Scientist: The target is an FeS cluster biogenesis domain-containing protein: MLNIKFTDNAVDYLKRREILDKILILITDDGGGKYSIQGGSCSMGAHFSIIWLDKVDPDYPVKIANEQNVKIYTSDFDKTMLGPNMVMDYNAGSLSLSSDEGLLDGSVDIGNGAALLKANKNVQMGINRQC

The starting minibinder is: NIFNELRKLAKEIFIETHDELMEIADELGKGTKIALKLKRFIRQVLFMIYKKVMKKIDEFDQEARNQ

A model of the two together, with the target as the first chain:
């Protein structure tokens, strides 16, 4: 079962960003998806983003269980990059994501889903990503 | 269009390959530290390959749009 724990620091941060009550999706940023924030990364490590939305996205139907009542989802593809017993923490100005496998990303980005859809639609999505 | 179909195929191949390799990694002992470390390494390698494939598809898509 895919699950995550948001530490108190992470919950406080999401609340300050005013997205705690939004629909969130946790994605791997491959440089070309509709919610991609990062361009052209050539690193071996995956980079992850939390994307907030006002409504569910049917492309991301996989619920991530948590006890903090955060509405967070992912896709079958992104699930392959996630590990068991994830922890989202906020410390020293950065969100971090870890699991039983270790640190997954020490600098998780946050993105406005509606804004990203509009921006990526206007910049021929995927075509402008280099690496 | 054809390039979106290719992107969909690349994701399907990635998921299928990932699932097979995770099963092989679990032969070292499911839940053990060595199996978890191997799984993480495999995921990193597969994702790097996936990004290169997607980048190549994007390059072809751009070339076709510039015609």

Colleague: All structures here are computed rather than measured, so every effect on binding is a prediction.

Scientist: The first candidate is Asp61Glu, in the binder's second helix, where aspartate has no steady target contact. Is the predicted effect on affinity positive, negative or null?

Colleague: Null, so the starting design remains the incumbent. The longer glutamate reaches target Met125, but that contact seems to add little.

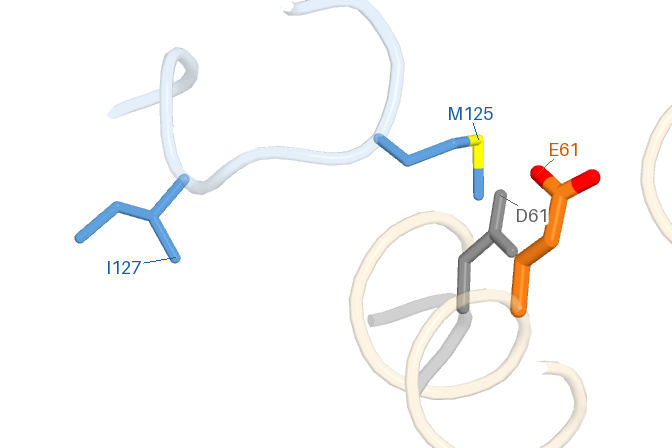
Asp61Glu near target Met125 and Ile127, with the old side chain gray, the new one orange and target residues blue. Dashes in these pictures mark polar contacts in a single prediction; the text follows the consensus of the predictions, so the two can differ.

Scientist: Binder Asn1 sits in a loop, without a lasting target contact. Following Asn1Ser, how does binding compare with the incumbent's?

Colleague: It is predicted to be comparable, and Asn1 stays. Serine finds no partner either, which may explain the indifference, although binder Arg40 loses its packing against target Glu101.

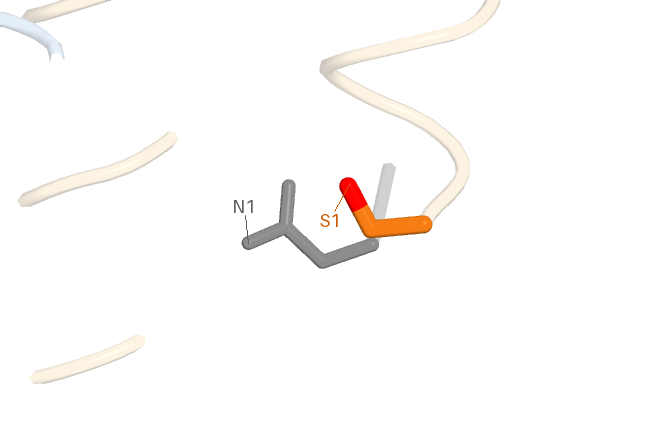
Asn1Ser, with no target residue close enough to draw.

Scientist: In the binder's first helix, Phe14 rests against target Phe77 and Met81, and Ile15 against target Asp76, Phe77 and Thr80. Does Phe14Tyr with Ile15Asn improve binding?

Colleague: No, predicted binding declines, and neither mutation is kept. The candidate cannot be placed reliably on the target, so its contacts are unknown. Adding polarity to this largely hydrophobic patch may be the cost.

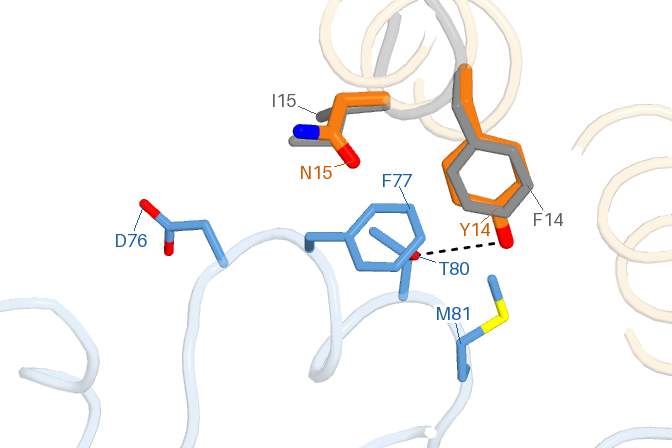
Phe14Tyr and Ile15Asn with target Asp76, Phe77, Thr80 and Met81.

Scientist: Binder Arg43, in the second helix, hydrogen-bonds to the target's Thr80 backbone, touches its Met81 and forms a salt bridge with its Glu101. What is the expected outcome of Arg43Lys?

Colleague: Probably improved binding, and this becomes the incumbent. Lysine keeps the salt bridge, lies against target Thr80 and Met81, and hydrogen-bonds to the target's Leu82 backbone instead. Binder Phe14 loses target Met81. The smaller charged tip may fit better in this particular design.

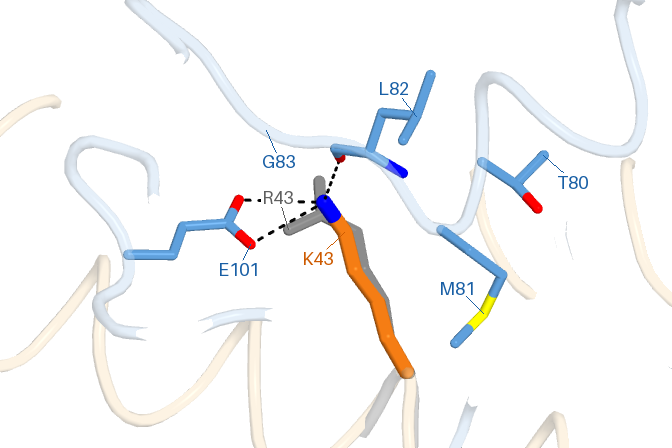
Arg43Lys with target Thr80, Met81, Leu82 and Glu101.

Scientist: Does Lys43Ile, replacing that lysine and its links to target Leu82 and Glu101, leave affinity intact?

Colleague: No, predicted affinity drops, so Lys43 stays. Isoleucine touches only target Met81. Elsewhere, binder Phe14 regains Met81, binder Arg40 bonds to the target's Leu82 backbone, and binder Phe47 loses target Phe77. The gains apparently cannot replace a positive charge beside Glu101.

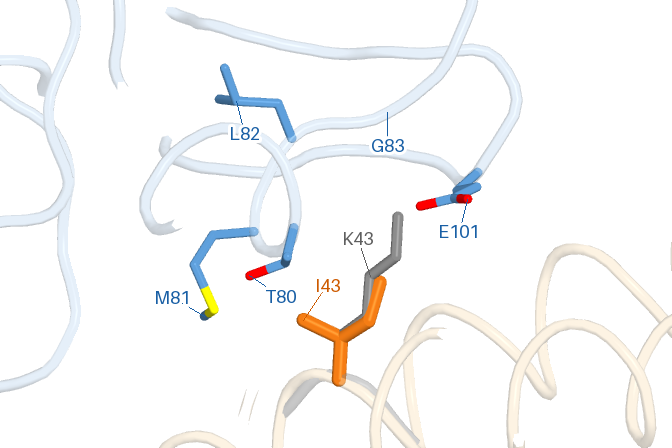
Lys43Ile with target Thr80, Met81, Leu82 and Glu101.

Scientist: Binder Phe14 and Ile15 now both contact target Phe77 and Thr80, and Ile15 also meets target Asp76. Is the candidate with Phe14Tyr and Ile15Val worse at binding than the incumbent?

Colleague: No, they are predicted to be comparable, and the incumbent stands. Tyrosine keeps its neighbors and adds a hydrogen bond to Thr80, while valine loses Asp76 and binder Lys43 loses Thr80. These effects may cancel. The contrast with the earlier tyrosine and asparagine pair suggests that position 15 prefers a hydrophobic residue, though the backgrounds differ.

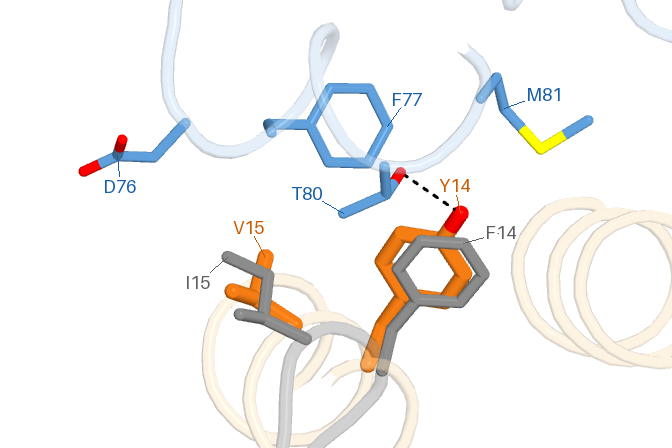
Phe14Tyr and Ile15Val with target Asp76, Phe77, Thr80 and Met81.

Scientist: Take Phe14Ile with Asp61Glu. The phenylalanine contacts target Phe77 and Thr80, while the aspartate only grazes target Met125. Is the effect on affinity positive, negative or null?

Colleague: Strongly positive in the prediction, and both mutations enter the incumbent. Ile14 touches only Phe77, Glu61 still just brushes Met125, and binder Phe47 loses target Phe77. Asp61Glu alone is neutral in the starting design, which points toward Phe14Ile, but the contacts do not explain so large a gain.

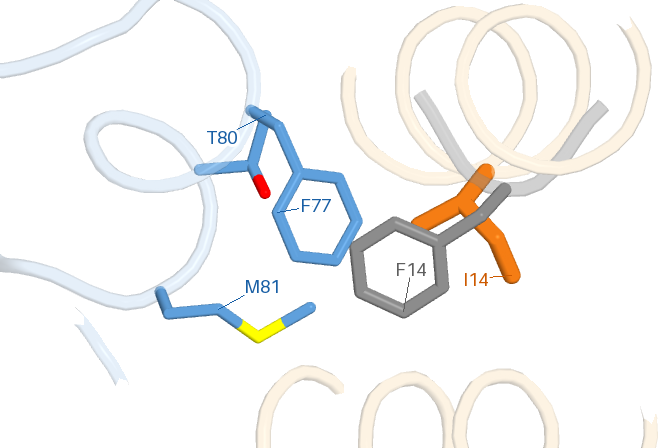
Phe14Ile with target Phe77, Thr80 and Met81.

Scientist: In the binder's second helix, Lys37 has no stable target partner, and Lys51 hydrogen-bonds to the backbone of target Ser43. Following Lys37Arg and Lys51Met, how does binding compare?

Colleague: It is predicted to be better, and both carry forward. Arg37 remains unengaged, while Met51 settles against target Asp30, Arg129 and Cys131. Binder Met48 gains target Cys42, and binder Phe47 trades target Asp30 for Gly40. A flexible, uncharged side chain plausibly fits these target loops better, although neither mutation is tested alone.

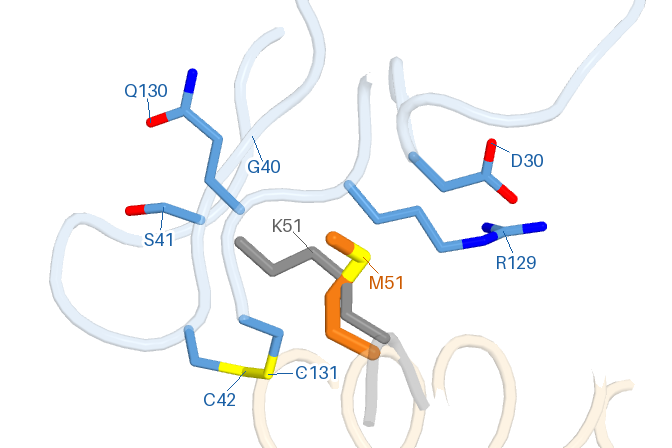
Lys51Met with target Asp30, Cys42, Arg129 and Cys131.

Scientist: Binder Arg40, also in the second helix, lies against target Glu101 and Leu104, and Met51 has those loop contacts. Does Arg40Leu with Met51Lys improve binding over the incumbent?

Colleague: No, modelled binding declines, and both are dropped. Leu40 touches target Glu101 and Gly102, while Lys51 exchanges methionine's packing for a hydrogen bond to the target's Ser41 backbone. Binder Lys43 shifts its packing from target Glu101 to Met81, and binder Phe47 from target Gly40 and Gly45 to Asp30. Poorer loop packing, lost charge near Glu101, or both could be responsible.

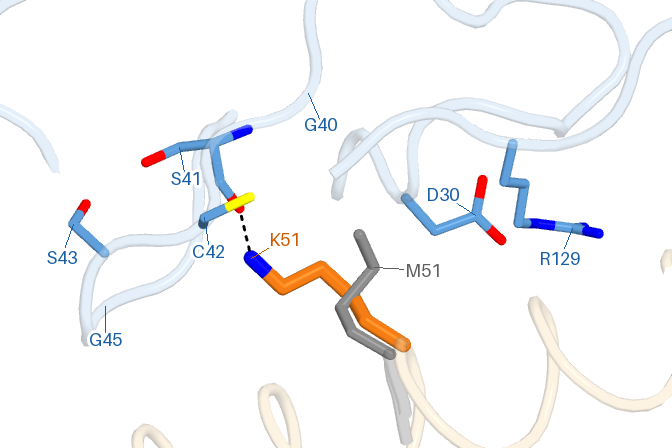
Met51Lys with target Asp30, Ser41, Cys42 and Arg129.

Scientist: On the same helix, Leu46 makes only glancing contact with target Met81, and Lys52 leans on target Cys131. What is the expected outcome of Leu46Val with Lys52Tyr?

Colleague: Probably diminished binding, so the incumbent holds. Val46 still skims Met81, but Tyr52 has no steady partner. Binder Phe47, Met48 and Met51 lose target Gly40, Cys42 and Cys131, respectively. The pair seems to loosen the fit against the loops, though the blame cannot be divided.

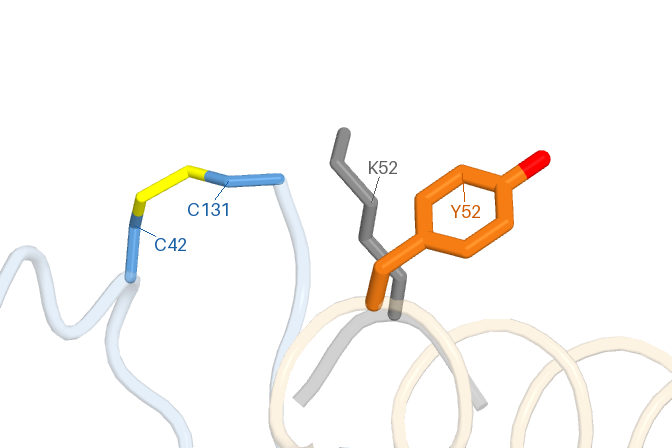
Lys52Tyr with target Cys42 and Cys131.

Scientist: Binder Phe47, midway along that helix, nestles among target Thr28, Gly40, Gly45, Ala46 and Met81. Does Phe47Leu leave affinity intact?

Colleague: No, computed affinity drops, and Phe47 stays. Leucine retains Thr28, Ala46 and Met81 but misses the glycines. Binder Met48 also loses target Cys42, and binder Met51 loses target Arg129. Glycine leaves the backbone exposed, and a broad, flat ring probably covers that surface better.

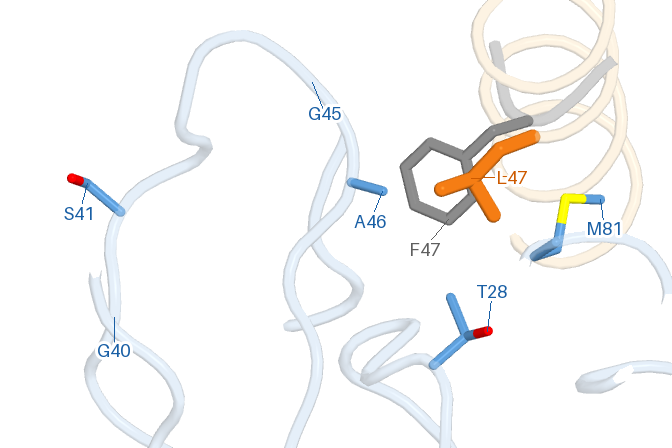
Phe47Leu with target Thr28, Gly40, Gly45, Ala46 and Met81.

Scientist: Binder Ile15 contacts target Asp76, Phe77 and Thr80, while binder Leu36, in the second helix, meets target Asp100 and Glu101. Is Ile15Lys with Leu36Arg worse at binding?

Colleague: Yes, it is predicted to be worse, and neither is kept. Lys15 retains only Thr80. Arg36 keeps leucine's neighbors and bonds to the Asp100 backbone, but binder Lys43 loses its packing against Glu101. Despite the nearby acids, neither new charge forms a salt bridge, so there may be little to offset the lost packing.

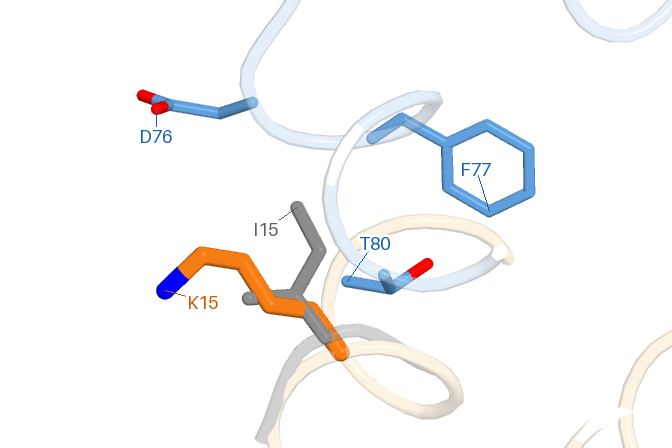
Ile15Lys with target Asp76, Phe77 and Thr80.

Scientist: Binder Lys43 currently bonds to the target's Leu82 backbone and rests against its Glu101 in a salt bridge. Does the reversal, Lys43Arg, improve binding?

Colleague: No, predicted binding is on a par, so lysine stays. Arginine keeps those interactions, adds a bond to the target's Thr80 backbone, and packs against its Met81 and Leu82. Extra contacts need not mean a gain. Lysine's earlier advantage seems to depend on the surrounding design, with positive charge the more consistent preference.

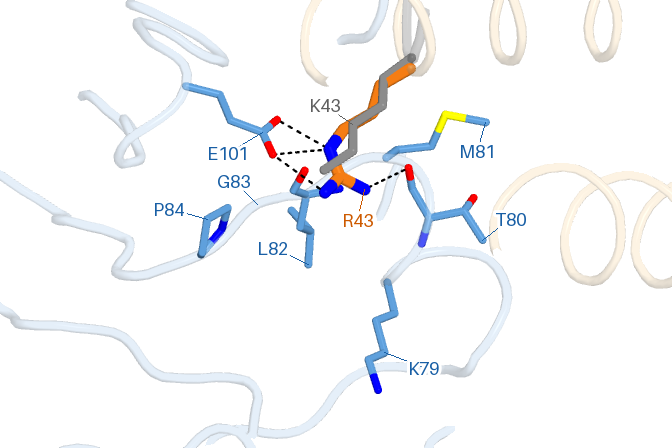
Lys43Arg with target Thr80, Met81, Leu82 and Glu101.

Scientist: Binder Tyr50, in the second helix, lies against target Asp30 and Phe77 and hydrogen-bonds to Asp30. Binder Lys52 touches target Cys131. What is expected from Tyr50Asn with Lys52Leu?

Colleague: Probably greatly diminished binding, so the incumbent remains. Asn50 still bonds to Asp30 and touches Phe77, but no longer packs against Asp30, and Leu52 makes no lasting contact. Binder Phe47 loses target Gly40, binder Met51 loses target Arg129, and binder Met48 moves from target Cys42 to Met44. Binder Lys11 gains a salt bridge with Asp30. Polar links apparently cannot make up for the lost packing, though either mutation could contribute.

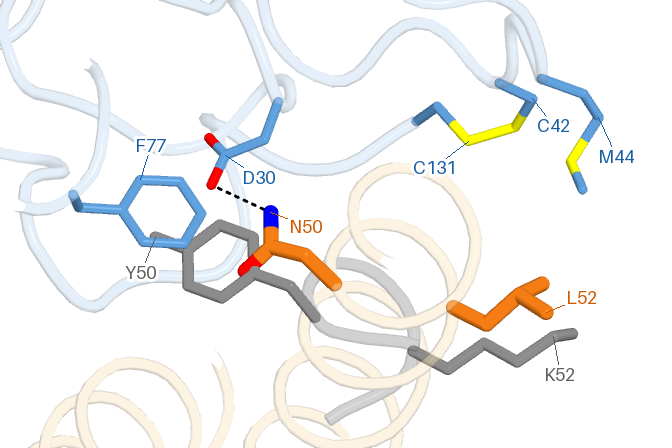
Tyr50Asn and Lys52Leu with target Asp30, Cys42, Met44, Phe77 and Cys131.

Scientist: Does Phe47Ile, replacing the ring among target Thr28, Gly40, Gly45, Ala46 and Met81, leave affinity intact?

Colleague: No, predicted affinity drops, and Phe47 is retained. Like leucine, isoleucine misses the glycines while keeping the other neighbors. Binder Met48 loses target Cys42, and binder Ile15 loses target Asp76. Binder Arg40 gains bonds to the target's Met81 and Leu82 backbone and a salt bridge with its Glu101, apparently without compensating. Shape seems to matter here as well as hydrophobicity.

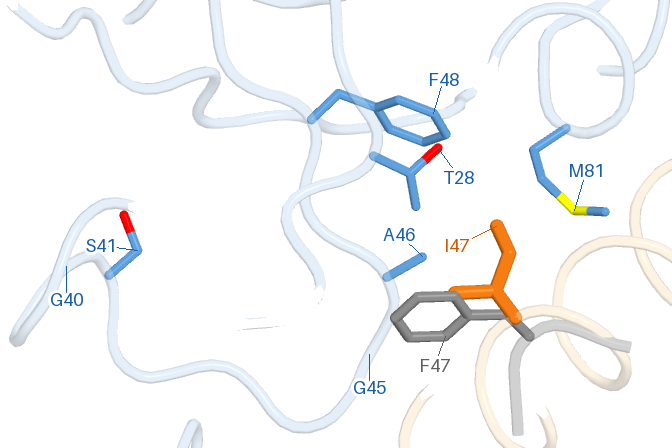
Phe47Ile with target Thr28, Gly40, Gly45, Ala46 and Met81.

Scientist: Tyr50Ile replaces the side chain that bonds to target Asp30 and rests against both it and target Phe77. Is this candidate worse at binding than the incumbent?

Colleague: Yes, it is predicted to be far worse, so Tyr50 stays. Isoleucine keeps only Phe77. This mutation isolates position 50, and suggests that tyrosine suits the mixed site by offering a ring to Phe77 and a hydroxyl to Asp30.

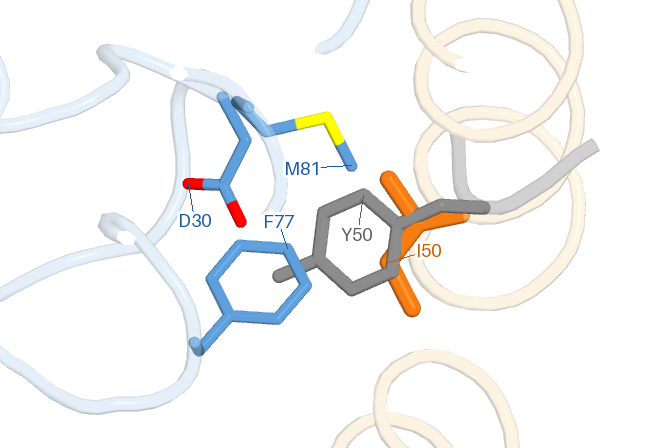
Tyr50Ile with target Asp30, Phe77 and Met81.

Scientist: Which design comes out best overall?

Colleague: The one carrying Phe14Ile, Lys37Arg, Arg43Lys, Lys51Met and Asp61Glu. It is predicted to bind far better than the start, with a confidently modelled interface.

Its sequence is: NIFNELRKLAKEIIIETHDELMEIADELGKGTKIALRLKRFIKQVLFMIYMKVMKKIDEFEQEARNQ

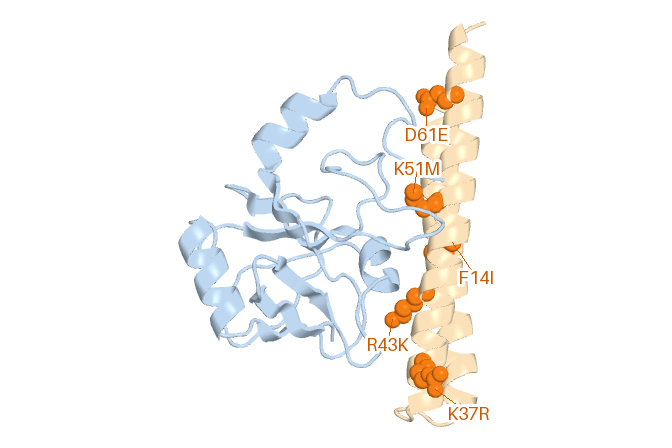
The whole final complex, with the target pale blue, the binder pale orange and side chains that differ from the start as orange spheres.

Scientist: What does this target want from a binder?

Colleague: The predictions favor aromatic residues on the binder's second helix: Phe47 to span target Met81 and the loop glycines, and Tyr50 to link target Asp30 and Phe77. They also favor lysine or arginine at binder position 43, pairing with target Glu101 and bonding to nearby backbone.

On evidence from paired mutations, they favor aliphatic residues at binder positions 14 and 15 against target Phe77, and methionine at 51 against target Asp30, Arg129 and Cys131. The case for keeping binder Leu36, Arg40, Leu46 and Lys52 likewise rests on pairs, and no separate benefit is established for binder Arg37 or Glu61.

The predictions argue against replacing the rings at binder positions 47 and 50 with smaller side chains, removing the charge at 43 and, more tentatively, making 15 polar. They give little reason to add hydrogen bonds or charges at the expense of close packing against the target's helix and loops.